# Design review: a minibinder against a Thalassolituus Fic/DOC family protein

## The starting design and its site

The target is a Fic/DOC family protein from Thalassolituus, possibly a single domain of it.

Target sequence: MAELIASPVGPTFDSEHLCSIHNRLFGDVYPWAGQFRCTEISKGGMLFLPYAAIHRMICDVFSELHAEGLLQGLSKEAFAYRAAYYLGRINMIHPFREGNGRTQRILIDQLAELSGYAFEWSAVSGEQMAIACIAARQRLPDFSRHERLLALHTVDLP

Starting 63-residue minibinder: SNSEDEIVMPAETTLYRLRMFAKEGGLSLKQIADWAKKQIAQYKNPEIKANNEKALKEFEKDI

Predicted structure:
Amino acid sequence: MAELIASPVGPTFDSEHLCSIHNRLFGDVYPWAGQFRCTEISKGGMLFLPYAAIHRMICDVFSELHAEGLLQGLSKEAFAYRAAYYLGRINMIHPFREGNGRTQRILIDQLAELSGYAFEWSAVSGEQMAIACIAARQRLPDFSRHERLLALHTVDLP
Amino acid sequence: SNSEDEIVMPAETTLYRLRMFAKEGGLSLKQIADWAKKQIAQYKNPEIKANNEKALKEFEKDI
Repeated sequence: MAELIASPVGPTFDSEHLCSIHNRLFGDVYPWAGQFRCTEISKGGMLFLPYAAIHRMICDVFSELHAEGLLQGLSKEAFAYRAAYYLGRINMIHPFREGNGRTQRILIDQLAELSGYAFEWSAVSGEQMAIACIAARQRLPDFSRHERLLALHTVDLP
Repeated sequence: SNSEDEIVMPAETTLYRLRMFAKEGGLSLKQIADWAKKQIAQYKNPEIKANNEKALKEFEKDI
């Protein structure tokens, strides 16, 4: 049975959803696409979450998101601030070997679509995003940079 | 170039992250310390290594 599995990246907002986005993006690029990493990683000497804890912590993030009603019913500004929190949380975990940034942005785009919003990611420089990610990882996590970037670039869907 | 890779994080930031991993990650303080020691041993940049070793020594006092 050869079946084209048109696996629509459905908006279930759980570990399966996040992995499905990664698989859709990188399935032709990496043999491990769609799978959480089994290796430890770091950037600039910043340790990311031990891989043994990824599944549990990602599940906790999505449970929190669901308890917050998938951020539905919020004004555009409030939505952007809350979305930045979840973006920062997942970025801190860094669940994949590569492709975390694009995967995270698509998840957040799907979340925004539920509320009738979209982000203009092209207006955000790579440097601005890198600074925001570092700030979110600091001693007292500072999500304000993600909040500002998302708030400035959130638009209503036509 | 990736500007994020050019930033050397201070020891205080690493210490905070180790404490958060233990608190939220479902791993014991000793498990986090043992894991961190192995990761830090692999660093080649001496400033990065020294900052992380300083943080680990402080974290181990929590055990």

All structures and outcomes here come from computation, and none has been measured in an experiment.

The binder sits against a target loop running from Glu40 to Pro50 and the helices nearby. On binder helix 1, Arg17 hydrogen bonds to the backbone of target Leu47, Phe21 lies along target Leu47 through Pro50, and Met20 and Glu24 meet target Met92 and Met57, respectively. On binder helix 2, Trp35 and Gln39 rest against target Glu40 and Leu47. Binder Tyr43 and Asn52 both hydrogen bond to the backbone of target Gly45.

Each variant is built on and compared with the current lead, initially this design. Swaps are always in the binder, and target residues are labelled as such.

## Helix 1 and the target methionines

When Met20→Tyr is introduced, predicted binding is essentially unchanged. The ring keeps the contact with target Met92 and also reaches target Met57, but the swap is not kept.

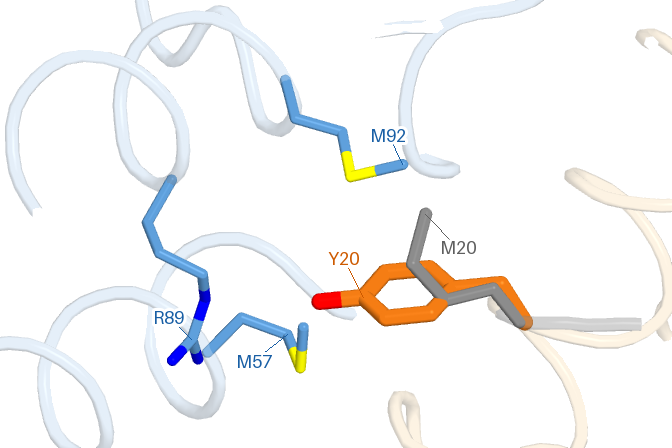
Met20→Tyr near target Met57, Arg89 and Met92, with the old side chain gray, the new one orange and target residues blue. These views use one predicted model apiece and draw its polar contacts as dashes; the text goes by what most predictions agree on, which may be fewer bonds.

Bearing Glu24→Phe, the binder is predicted to bind about as strongly as before. Either side chain leans on target Met57, and a new contact between binder Glu12 and target Arg139 brings no evident benefit.

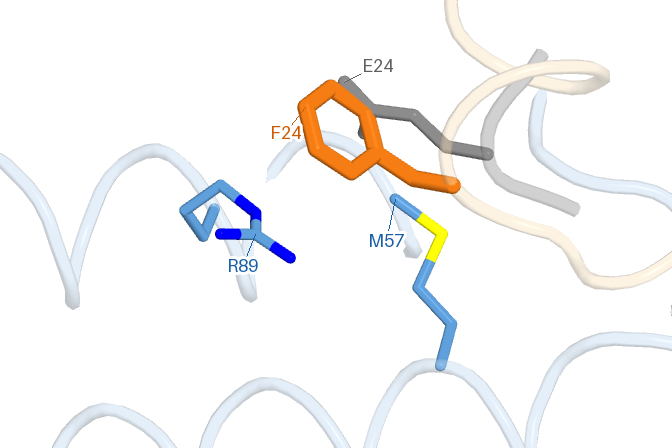
Glu24→Phe near target Met57 and Arg89.

## Along the target loop

Computationally, Tyr43→Val + Asn52→Ser compares unfavorably with the current lead. The original residues, in a loop and on helix 3, both bond to target Gly45. Shorter side chains may not reach it, though the variant has no reliable pose to confirm this.

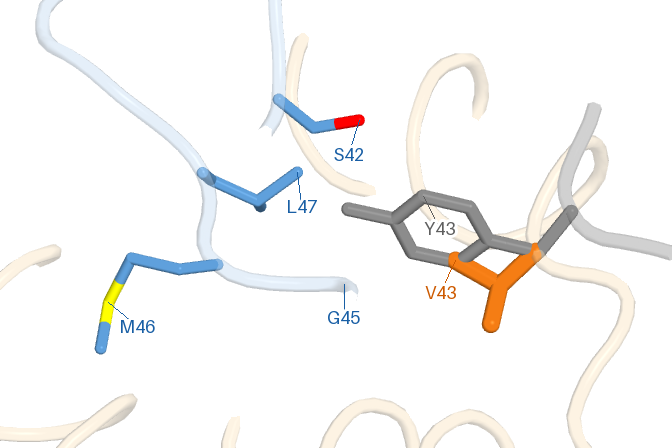
Tyr43→Val near target Ser42, Gly45, Met46 and Leu47.

Asp5→Glu + Arg17→Phe seems to hurt predicted binding. Loop residue Asp5 has no consistent target partner, whereas Arg17 touches target Met46 and bonds to target Leu47. That casts suspicion on position 17, but the variant cannot be placed with confidence.

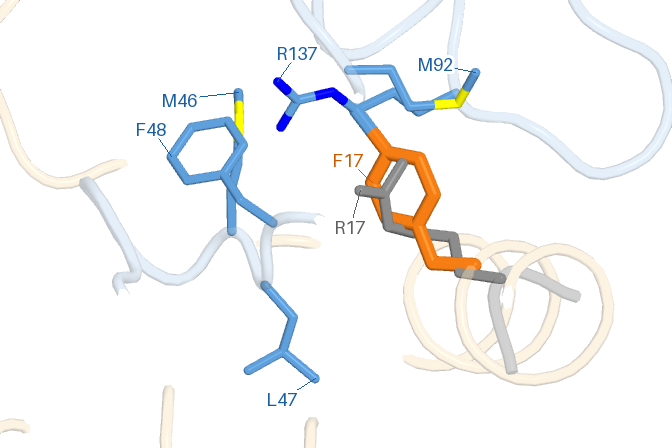
Arg17→Phe near target Met46, Leu47, Phe48, Met92 and Arg137.

Swapped in alone, Arg17→Phe impairs modelled binding, so this change suffices to do harm. The pose is again uncertain. A rigid ring cannot make arginine's backbone hydrogen bond and may fit poorly where a flexible chain lay.

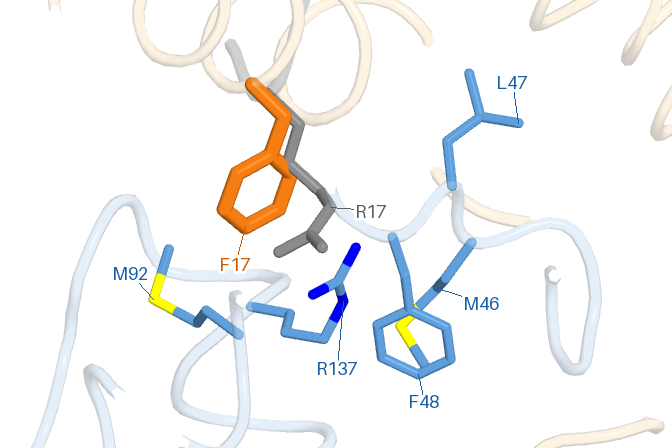
Arg17→Phe as a single swap, with target Met46, Leu47, Phe48, Met92 and Arg137.

The Ala36→Gly variant's predicted affinity probably stays level with the current lead. This helix 2 alanine only grazes target Leu47, and losing that touch appears to cost little. The starting design remains the lead.

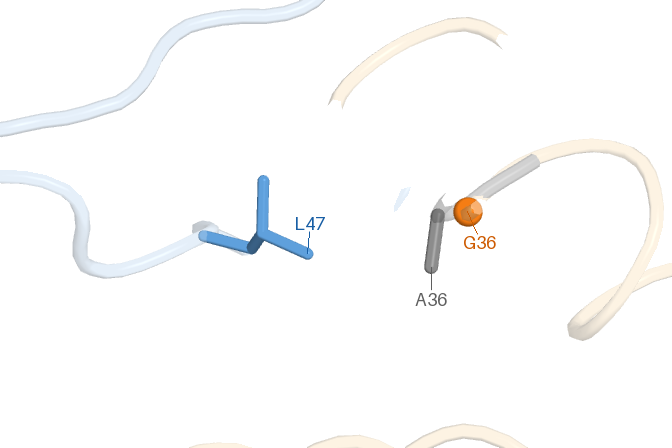
Ala36→Gly beside target Leu47.

When Trp35→Phe + Tyr43→Phe is introduced, predicted binding improves, and the pair is carried forward. Phe35 gives up a hydrogen bond to target Glu40 but still rests on target Glu40, Leu47 and Pro50. Phe43 loses the bond to target Gly45 while spreading its contact to target Ser42 and Leu47. Nonpolar packing may be worth more here than those bonds, although neither swap can be credited separately.

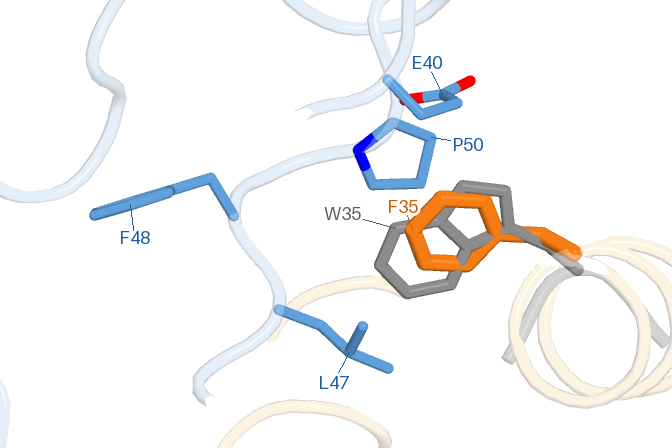
Trp35→Phe near target Glu40, Leu47, Phe48 and Pro50.

## The periphery and the center

Bearing Glu6→Asp + Gln31→Glu, the binder is expected to bind with unchanged strength. Neither the loop position nor the helix 2 position engages the target steadily, before or after. Binder Leu27 picks up target Ala53, but the pair is not kept.

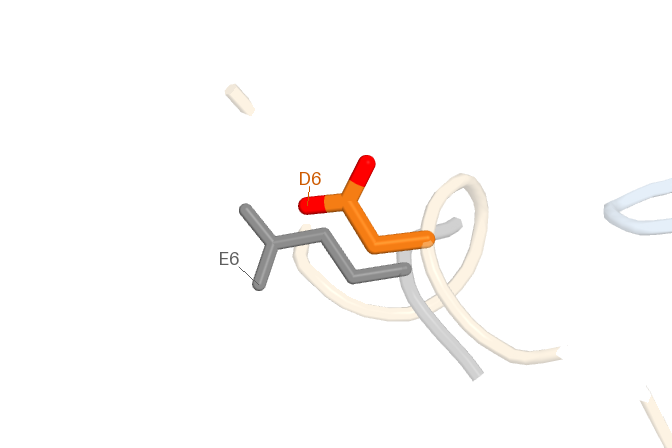
Glu6→Asp, with no target residue close enough to draw.

Computationally, Arg17→Pro + Phe21→Ser + Phe43→Trp compares very unfavorably with the current lead. No dependable pose emerges, so the causes are inferred. Proline removes arginine's bonds to the target backbone and may distort helix 1, serine cannot cover target Leu47 through Pro50 as Phe21 does, and tryptophan may crowd target Gly45.

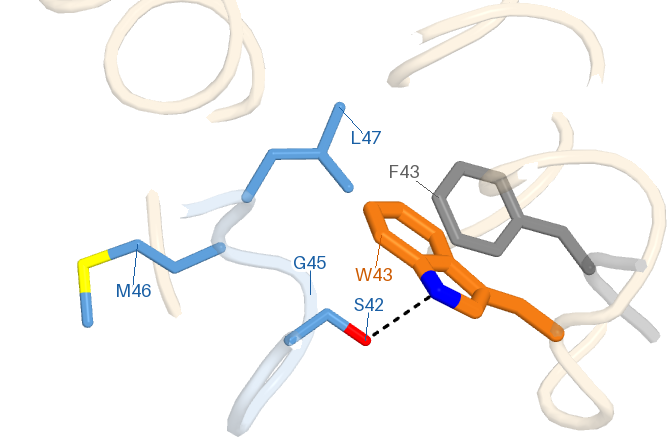
Phe43→Trp near target Ser42, Gly45, Met46 and Leu47.

## Beside target Pro50

Leu27→Phe seems to help predicted binding greatly, and it joins the current lead. In the loop after helix 1, leucine meets target Pro50, while the ring spans both target Pro50 and Ala53. Binder Gly25 also gains a backbone hydrogen bond to target Arg56, though Phe35 loses touch with target Leu47. The broader side chain plausibly covers this nonpolar patch better and settles the end of helix 1.

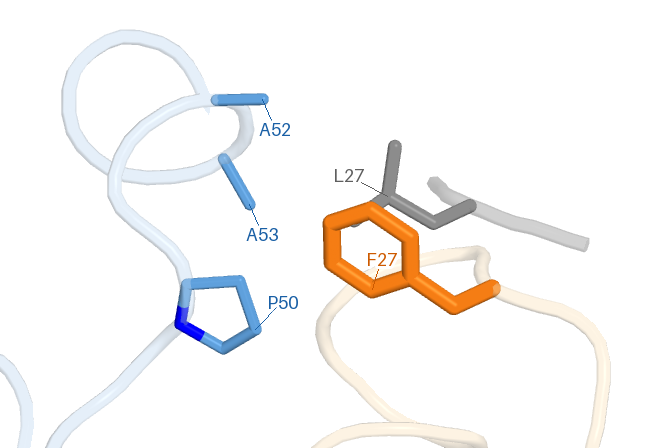
Leu27→Phe near target Pro50, Ala52 and Ala53.

## The N-terminal loop and helix 1

Swapped into the current lead, Asp5→Phe + Arg17→Met does not appreciably alter modelled binding and is not kept. Phe5 finds target Ala130. Met17 trades arginine's contacts with target Met46 and Leu47 for target Met92 and Arg137. Binder Thr13 also meets target Arg137, while Asn52 loses its bond to target Gly45. Gains may offset losses, so arginine is not indispensable in every setting.

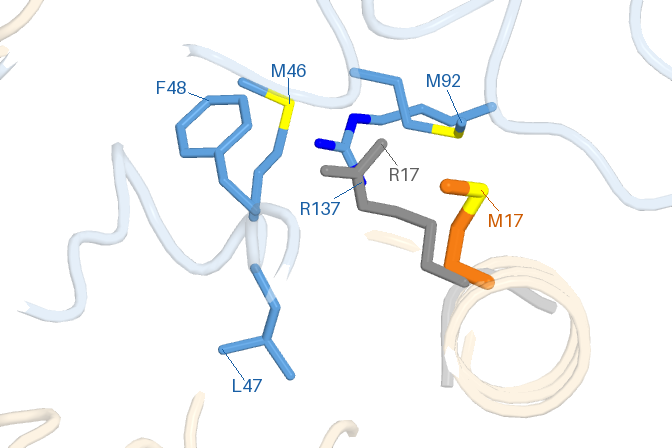
Arg17→Met near target Met46, Leu47, Phe48, Met92 and Arg137.

The Glu12→Arg + Arg17→Lys + Gly26→Pro variant's predicted affinity probably sinks far below the current lead. Its placement is unreliable, leaving several possible causes. Arg12 puts a positive charge near target Arg139, lysine may not reproduce the bond to target Leu47, and proline may strain the binder loop beside target Arg56.

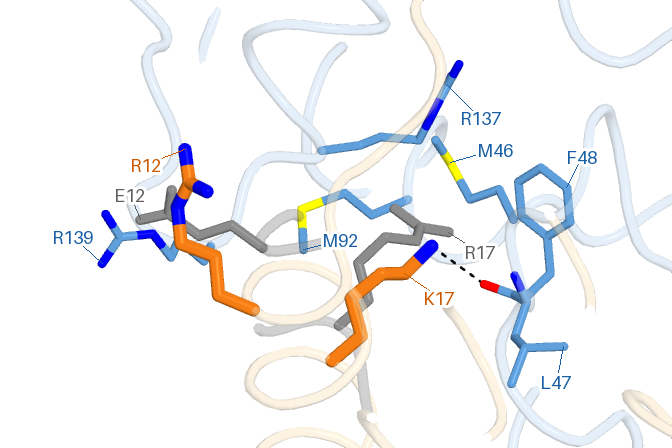
Arg17→Lys and Glu12→Arg near target Met46, Leu47, Met92, Arg137 and Arg139.

When Met9→Ile + Thr13→Asp + Met20→Tyr is introduced, predicted binding improves, and all three are carried forward. In the loop, Ile9 keeps target Met46 but lets go of target Ile134, and Asp13 exchanges a contact with target Gln138 for a salt bridge to target Arg137. Tyr20 keeps target Met92, adds target Met57 and hydrogen bonds to target Arg89. Polar partners for these arginines may explain the gain, but Tyr20 alone was neutral earlier, and no swap is isolated here.

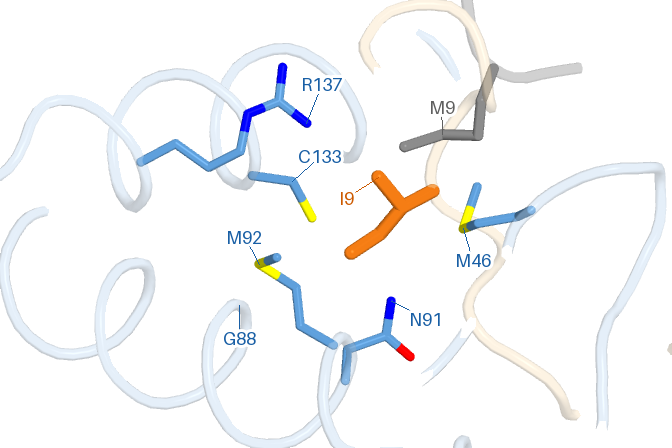
Met9→Ile, with the old binder laid onto the new pose, near target Met46, Met92, Cys133 and Arg137.

## Contacts from target Glu40 to Ala53

Bearing Glu6→Asp + Asn52→Gln, the binder is predicted to bind less strongly. Position 6 still has no steady partner. The likelier cause is on helix 3, where the longer glutamine loses the hydrogen bond to target Gly45 and merely brushes it.

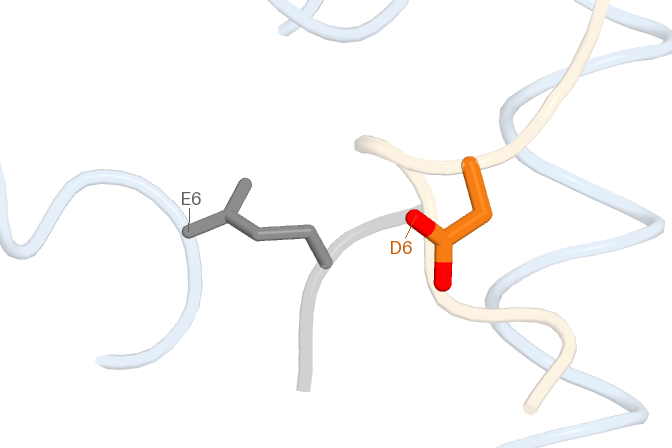
Glu6→Asp, with the old binder laid onto the new pose and no target residue close enough to draw.

Computationally, Phe27→His compares unfavorably with the current lead. Histidine holds target Pro50 but loses target Ala53, suggesting that a smaller, more polar ring suits this patch less well. New contacts from binder Ala11 to target Gly45 and binder Arg17 to target Phe48 do not compensate.

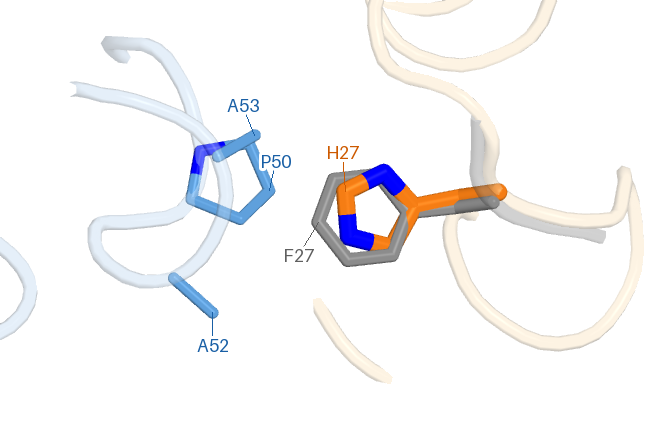
Phe27→His near target Pro50, Ala52 and Ala53.

Ile7→Val + Arg17→Ile + Phe35→Trp seems to hurt predicted binding severely, and the pose shifts. Val7 reaches target Ile134 from the loop, and Trp35 regains target Leu47 and the bond to target Glu40. Ile17, however, touches only target Arg137, giving up target Met46, Met92 and the Leu47 backbone. A short, branched chain may fit poorly there, though the swaps' effects cannot be separated.

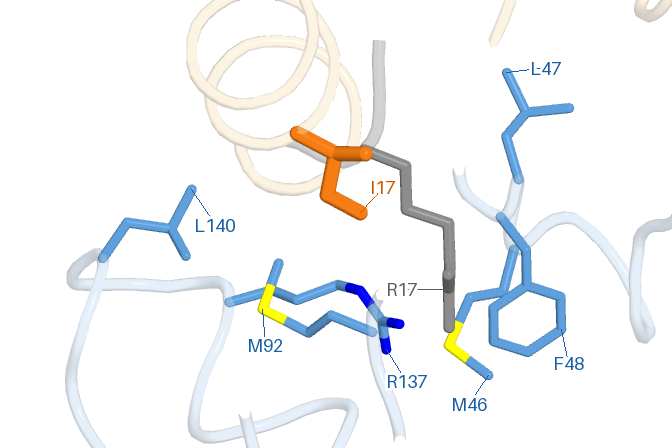
Arg17→Ile near target Met46, Leu47, Phe48, Met92, Arg137 and Leu140.

Swapped into the current lead, Phe35→Val impairs modelled binding. Valine retains target Glu40 but appears too short to reach target Pro50. Binder Ile32 now meets that proline and Gln39 bonds to the backbone of target Ile41, without making up the loss.

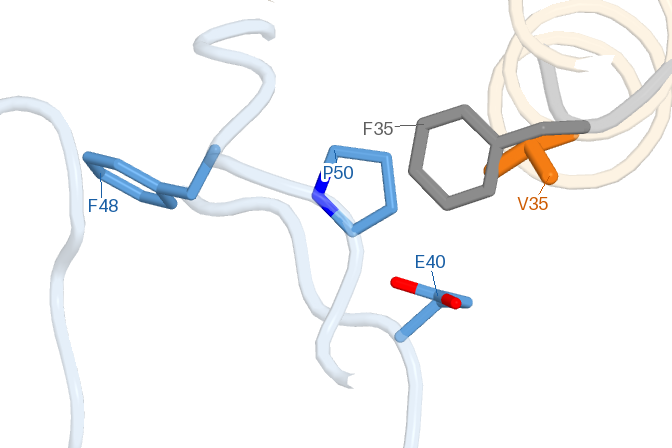
Phe35→Val near target Glu40, Phe48 and Pro50.

## The whole interface

The best design carries Met9→Ile + Thr13→Asp + Met20→Tyr + Leu27→Phe + Trp35→Phe + Tyr43→Phe. It is predicted to bind far better than the start, with a confidently modelled interface.

Final sequence: SNSEDEIVIPAEDTLYRLRYFAKEGGFSLKQIADFAKKQIAQFKNPEIKANNEKALKEFEKDI

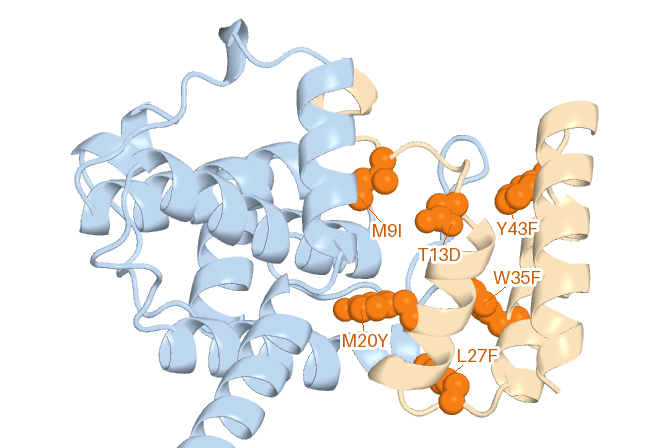
The final complex, with the target pale blue, the binder pale orange and side chains that differ from the start as orange spheres.

The predictions favor nonpolar rings along the target loop: Phe21 over target Leu47 through Pro50, Phe27 on target Pro50 and Ala53, Phe35 against target Glu40 and Pro50, and Phe43 by target Ser42, Gly45 and Leu47. Single swaps support position 27 most clearly, where phenylalanine beats leucine and histidine, and position 35, where it beats valine.

They also favor polar groups with the reach to meet the target backbone, Arg17 for target Leu47 and Asn52 for target Gly45. Asp13 and Tyr20 partner target Arg137 and Arg89, though their benefit appears only together with Ile9.

Position 17 seems to want a long, flexible chain, preferably arginine. Phenylalanine there is harmful alone, variants containing proline, lysine or isoleucine fare far worse, and methionine is tolerated alongside Phe5. The predictions also discourage shortening positions 43 and 52 together and, less certainly, lengthening 52, shrinking 21 or placing proline at 26. The swaps tried at positions 6, 24, 31 and 36 offer no predicted gain.